User: The target is the toxin MqsR from Alphaproteobacteria: MAPHNPLAKVRALAADEEACSFFSPVLEELRTRKLDTDDLRAIIQTELGEAHFSKSEPTRRHHPTTVSDYYSIWVDDCADWMFLKLLVTGADVLVVTSFKKDIDR
The starting design is a 63-residue minibinder: VSEEEERYEREMSPEGKAAARRLRALERAGKIRVRILELDDDTFLLGYFDGNGWVHIAVPRAR

Predicted complex (target, then binder):
């Protein structure tokens, strides 16, 4: 099964700081792990692959216009399997909505 | 502030508009940059940049 948001597009958007947005819990997780958004964008650009993709779900239950993609990826700098949830808006902004320890791994 | 961002701000819920006004005050003070994006038909992203990436909150459209 392939991600709803094409991975090549996601990687390209991750390269541009102005094209990315992060929810507050993602920033807090990064700070706790002594990482920043540059580090996460680099992971998405260079390490994230289709093998890490698990599923897609509509971002909202009612009237969704975006679809969120779920990934599980080992991140050396975290020493953890990390759950990563992201979407791309109609204006081509990459929005990272979750980045946290994957409790199922 | 773009024409689209002005429209998004006008179309936000009252709570969203109040939040946007608070963030715009910080922007006028030179402390942050603000932007407003559309997430979907019912939701905007009200965002700020404080030096470490863009952070957003989800804000519903006014009913």
């Amino acid at each position: 099964m392939a991600p709803h948001n094409p991975l090549a597009k996601v990687r390209a958007l991750a390269a541009d700081e102005e094209a990315c947005s992060f929810f507050s819990p993602v920033l807090e997780e990064l700070r706790t792990r002594k990482l920043d958004t540059d580090d996460l964008r680099a992971i998405i650009q260079t390490e994230l692959g289709e093998a890490h993709f698990s599923k897609s779900e509509p971002t909202r239950r009612h009237h969704p216009t975006t679809v969120s993609d779920y990934y599980s990826i080992w991140v050396d700098d975290c020493a953890d399997w990390m759950f990563l949830k992201l979407l791309v808006t109609g204006a081509d902004v990459l929005v990272v909505t979750s980045f946290k320890k994957d409790i199922d791994r | 502030v773009s024409e689209e961002e002005e429209r998004y701000e006008r179309e936000m819920s009252p709570e969203g508009k109040a939040a946007a006004r608070r963030l715009r005050a910080l922007e006028r003070a030179g402390k942050i940059r603000v932007r407003i994006l559309e997430l979907d038909d019912d939701t905007f992203l009200l965002g700020y940049f404080d030096g470490n990436g863009w952070v957003h909150i989800a804000v519903p459209r006014a009913r």
Where do they meet?

Model: The binder's third strand pairs with the target backbone at F22. Nearby, binder R33, R35 and W54 engage target E18. Binder L37 and L39 rest on target V93 and L87, while binder D40 and D42 form salt bridges with target R60. All structures and binding effects here are model predictions, not measurements.

User: What happens with R35Y and H56Y together?

Model: This candidate ranks worse than its parent, the best design so far. In the parent, R35 on the first strand hydrogen-bonds to the backbone of target E18 and C20, and H56 on the third to target S21. With both tyrosines the binder has no reliable placement, and neither swap can be singled out.

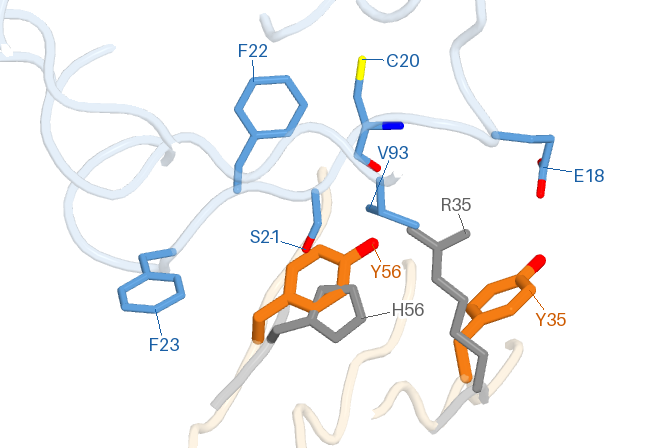
R35Y and H56Y are overlaid on the parent's pose near target E18, C20 and S21, with old side chains gray, new ones orange and target residues blue. Here and below, any dashes link polar atoms that lie close in one sampled model; the text goes by what most predictions agree on, which may be fewer bonds.

User: And V55W?

Model: It is expected to hurt. V55, on the third strand, nestles against target helix residues S24 and L27. Tryptophan leaves the docking uncertain, perhaps because it is too bulky there.

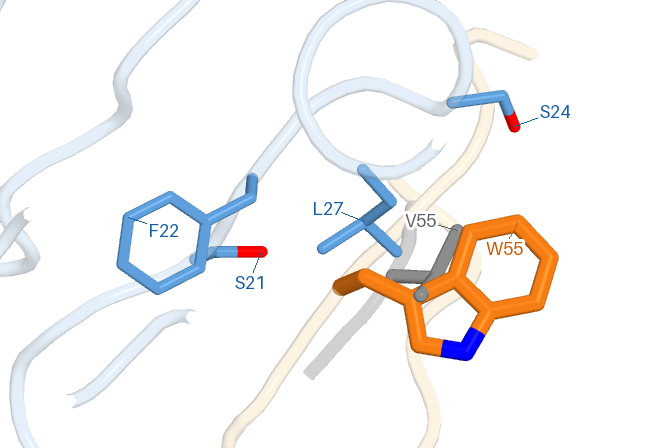
V55W is shown beside target S24 and L27.

User: What about D41H?

Model: The ranking is essentially unchanged. Either residue only grazes target T65 from this binder loop, so the parent stays.

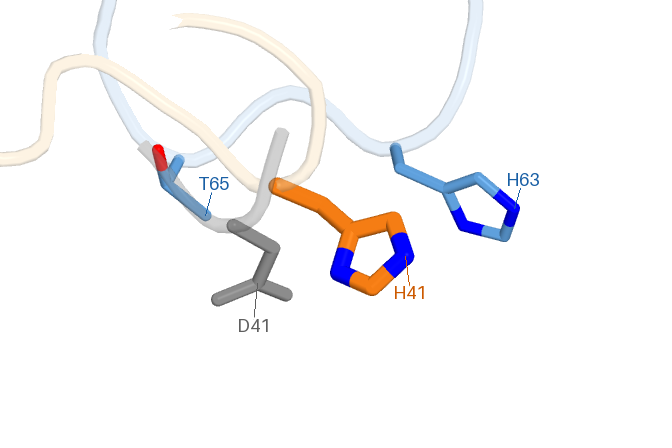
D41H is shown near target H63 and T65.

User: How does D40N fare?

Model: The swap is computed to be unfavorable. D40, on the first strand, forms a salt bridge with target R60 and leans on T65. Asparagine has a similar shape but no charge, and the complex becomes ill-defined, suggesting that the charge matters.

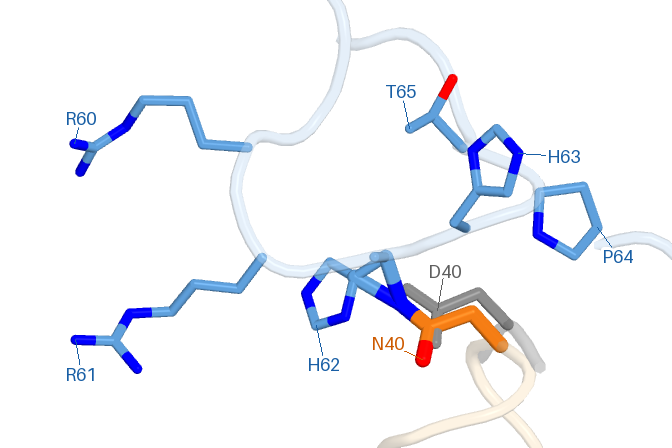
D40N is shown with the target loop from R60 to T65.

User: W54L?

Model: That candidate is expected to be a weaker binder. W54, on the third strand, hydrogen-bonds to target E18, covers S21 and pairs its backbone with F22. Leucine lacks the broad ring and its NH donor, which may explain why no dependable arrangement emerges.

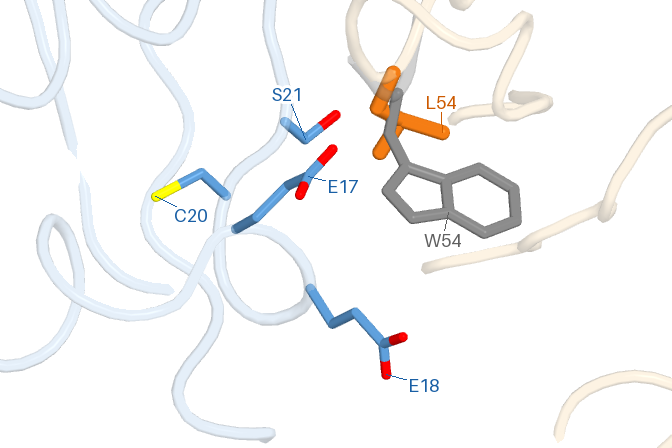
W54L is shown near target E18 and S21.

User: What of R35Q with E38G?

Model: The pair ranks worse, and the binder's position is unresolved. Glutamine may not reach the target backbone at E18 and C20 as arginine does. E38 only brushes target T89, but glycine could loosen the first strand, so either swap might be responsible.

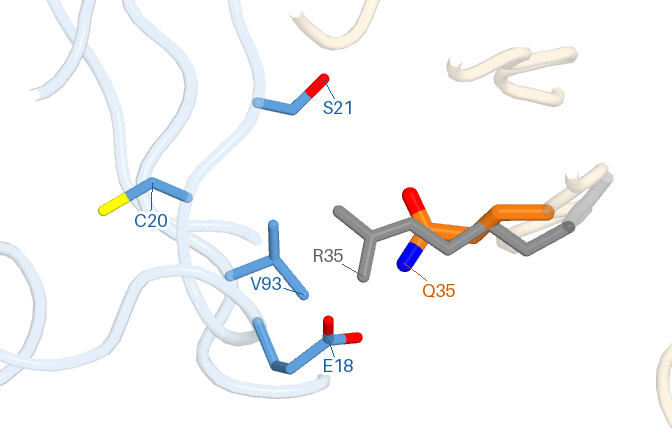
R35Q is overlaid on the parent's pose near target E18, C20 and S21.

User: And F49R with G53A?

Model: This candidate ranks far better and becomes the parent. On the second strand, F49 simply lies against target E17, whereas arginine forms salt bridges with E17 and E18. In the adjoining loop, glycine hardly reaches the target, but alanine's methyl meets target F22 and T37. Both changes look useful, though their shares cannot be separated. Some contacts are lost elsewhere, including binder T43's hydrogen bond to target R60.

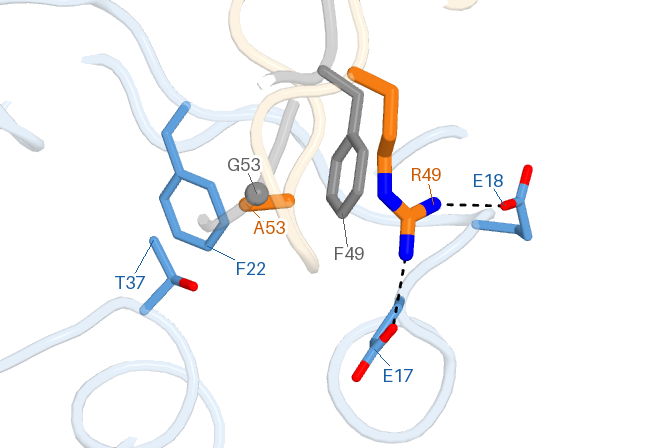
F49R and G53A are shown with target E17, E18, F22 and T37.

User: What does H56A do?

Model: It is expected to help, and is carried forward. Alanine gives up histidine's hydrogen bond to target S21, keeps the backbone pairing with F22 and gains contact with F23. Binder R35 now bonds to S21, so the smaller side chain may allow a closer fit without leaving that serine unpartnered.

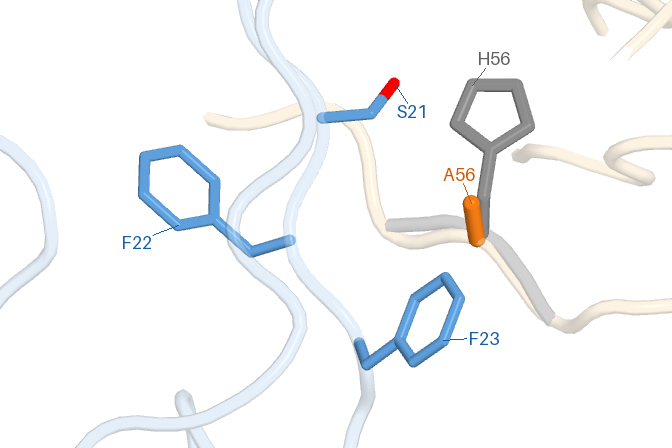
H56A is shown beside target S21, F22 and F23.

User: Then R35A?

Model: A much weaker binder is expected. Alanine cannot supply arginine's hydrogen bonds to target S21 or the E18 and C20 backbone, and no convincing complex is predicted. This swap stands alone, so it supports R35 as an anchor.

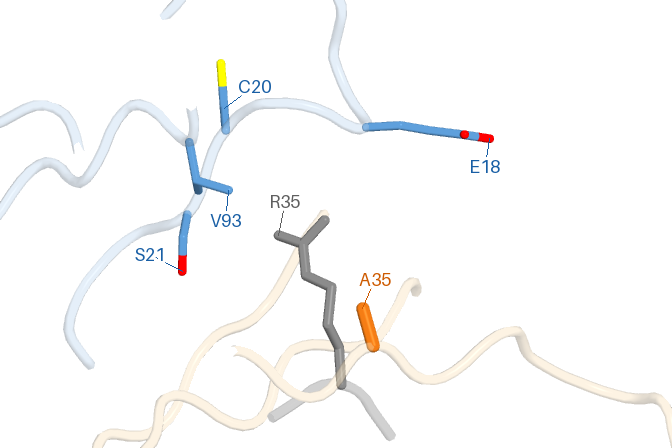
R35A is shown with target E18, C20 and S21.

User: How about R28A?

Model: It ranks level with the parent and is not kept. Neither side chain makes lasting target contact from this spot on the binder's second helix.

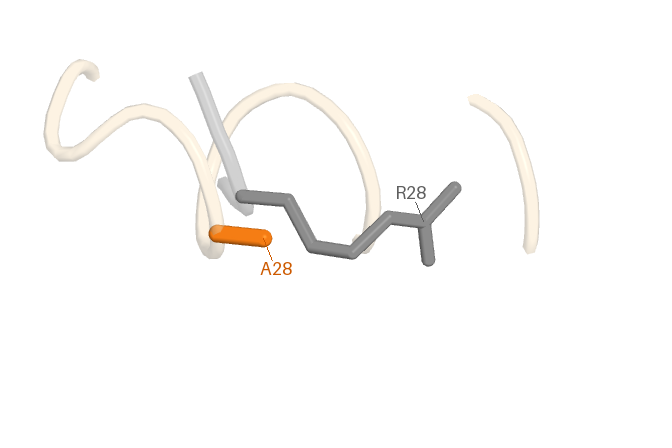
R28A is shown with no target residue close enough to draw.

User: D40Y?

Model: It is computed to be strongly unfavorable. The salt bridge to target R60 disappears, and tyrosine lies against target H62, H63 and T66 instead. The binder shifts, gaining contacts elsewhere but pulling its L39 off target L87 and its A53 off target F22. As with asparagine, the lost charge may matter, here compounded by bulk.

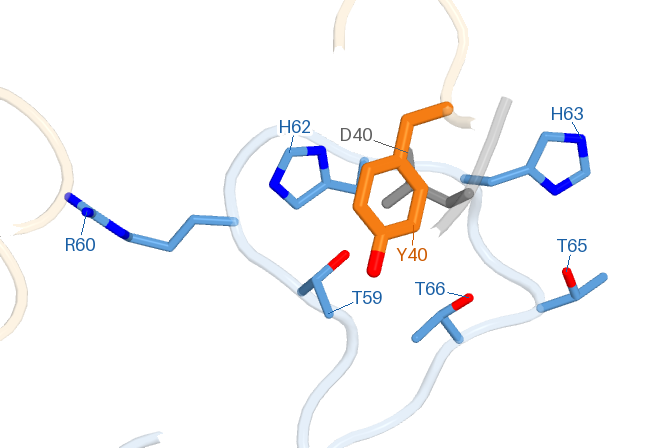
D40Y is shown with target R60, H62, H63 and T66.

User: What if R49A and V55A come together?

Model: They are expected to hurt badly. Position 49 loses its salt bridges to target E17 and E18, while position 55 now only skims target L27 and F22. Binder A53 and A56 also lose their packing against target F22 and F23. Either truncation could contribute.

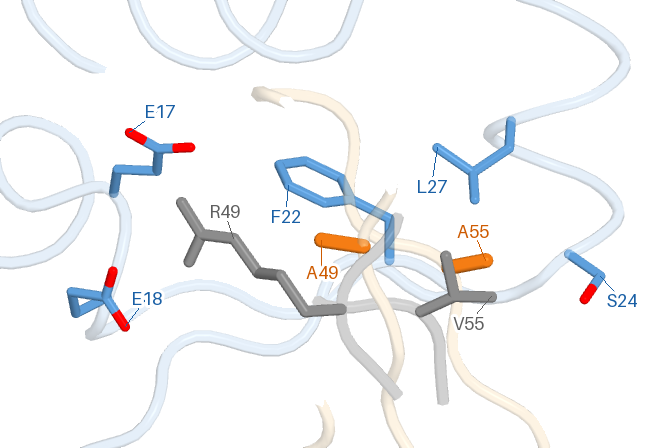
R49A and V55A are shown near target E17, E18 and L27.

User: And R49W with A56H?

Model: The combination ranks far worse. Tryptophan rests against target E17 without arginine's salt bridges. Histidine regains its hydrogen bond to target S21, but the F23 contact goes, as does binder R35's bond to S21. That fits the earlier preference for alanine at 56, though tryptophan's own effect is not isolated.

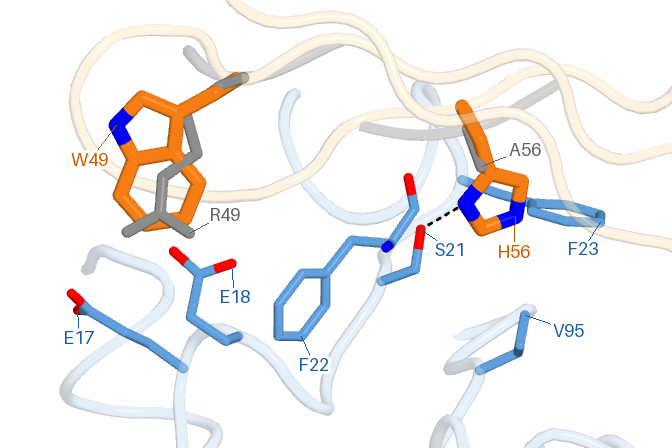
R49W and A56H are shown with target E17, E18, S21 and F23.

User: What comes of A19E in the binder?

Model: No real change is predicted, so the parent stands. This position on the second helix stays clear of the target with either residue.

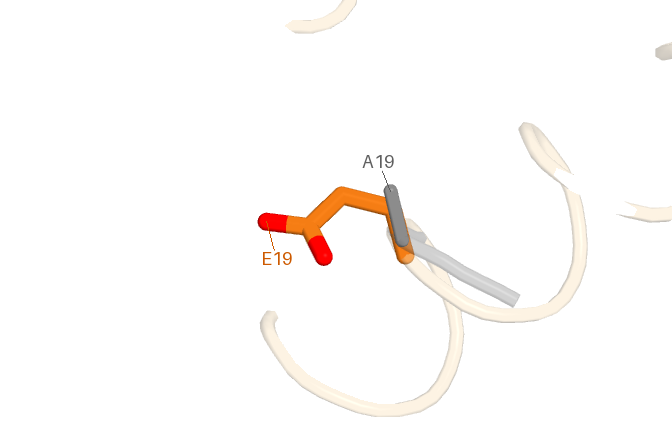
A19E is shown without any target residue in drawing range.

User: D42T?

Model: The swap is computed to be neutral and is left behind. In this parent, the loop aspartate only lightly touches target R60 and H62, and threonine settles against H63 instead. Its charge seems more dispensable than that of D40.

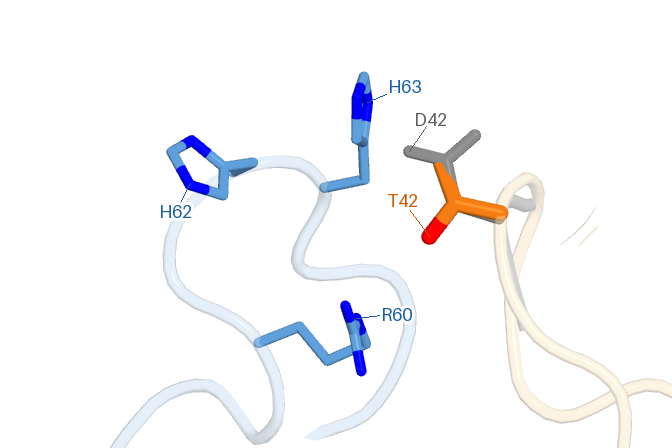
D42T is shown near target R60, H62 and H63.

User: How does L45K do?

Model: It is computed to be highly unfavorable. L45, on the second strand, sits against the ring of target F23. With lysine the binder finds no trustworthy fit, probably because a charge is costly in that hydrophobic contact.

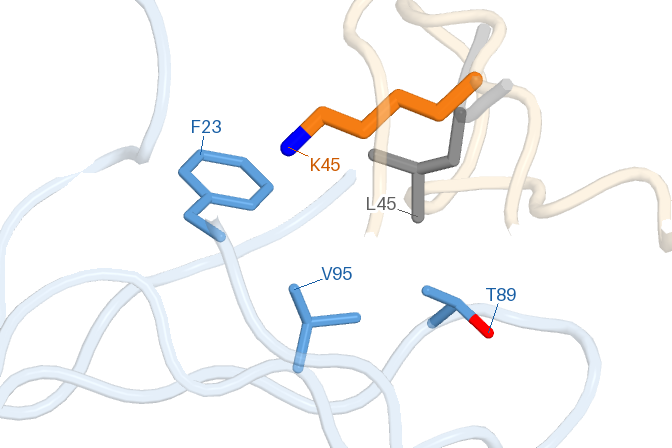
L45K is overlaid on the parent's pose near target F23, T89 and V95.

User: And R49H?

Model: This candidate is expected to be a stronger binder and replaces the parent. The salt bridges to target E17 and E18 give way to a ring that both lies against E17 and hydrogen-bonds to it. Binder L39 gains contact with target T66, while binder N52 loses a hydrogen bond to target D38. The contacts do not fully explain the gain, but a salt bridge appears unnecessary here.

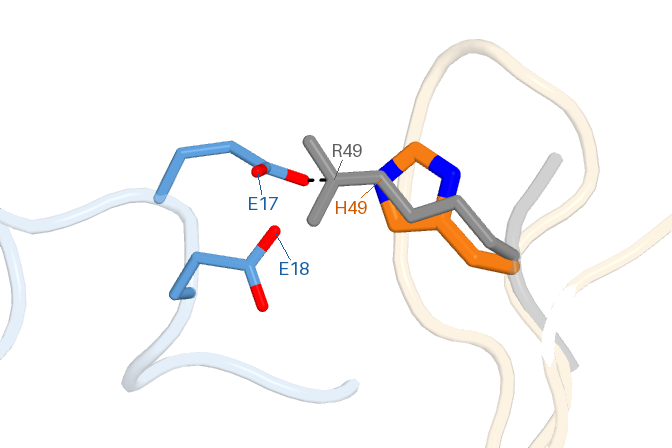
R49H is shown with target E17 and E18.

User: Which design comes out best, and what does this target want?

Model: The best carries F49H, G53A and H56A, and ranks far better than the start, with a confidently predicted interface: VSEEEERYEREMSPEGKAAARRLRALERAGKIRVRILELDDDTFLLGYHDGNAWVAIAVPRAR

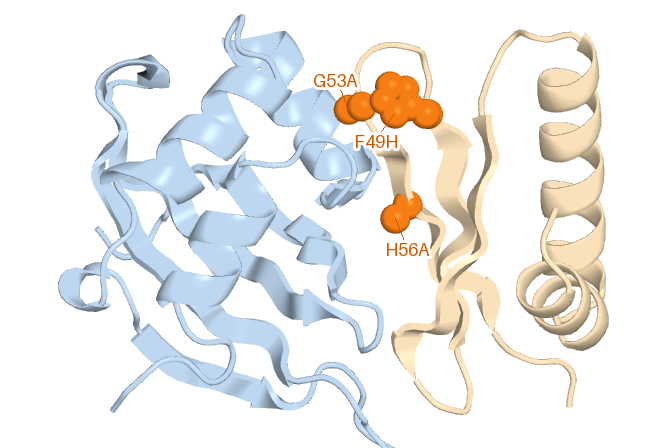
The final complex shows the target in pale blue, the binder in pale orange and the side chains changed from the start as orange spheres.

The predictions favor a binder strand paired with target F22, with hydrogen-bond donors facing target E17 through S21. Binder R35, W54 and H49 fill that role, and R33 adds a salt bridge to target E18.

They also favor modest nonpolar side chains on the binder: alanine at 56 and leucine at 45 against target F23, and valine at 55 against target L27. Alanine at 53 meets target F22 and T37, though its benefit is never isolated. Binder L37 and L39 cover target V93 and L87 but are untested.

Near target R60, aspartate is preferred at binder position 40, even though D42 holds the salt bridge in the final model. Binder positions 19, 28, 41 and 42 tolerate the swaps tried. The changes to avoid are shortening R35 or W54, removing D40's charge, adding bulk at 55 or 56, and placing lysine against target F23.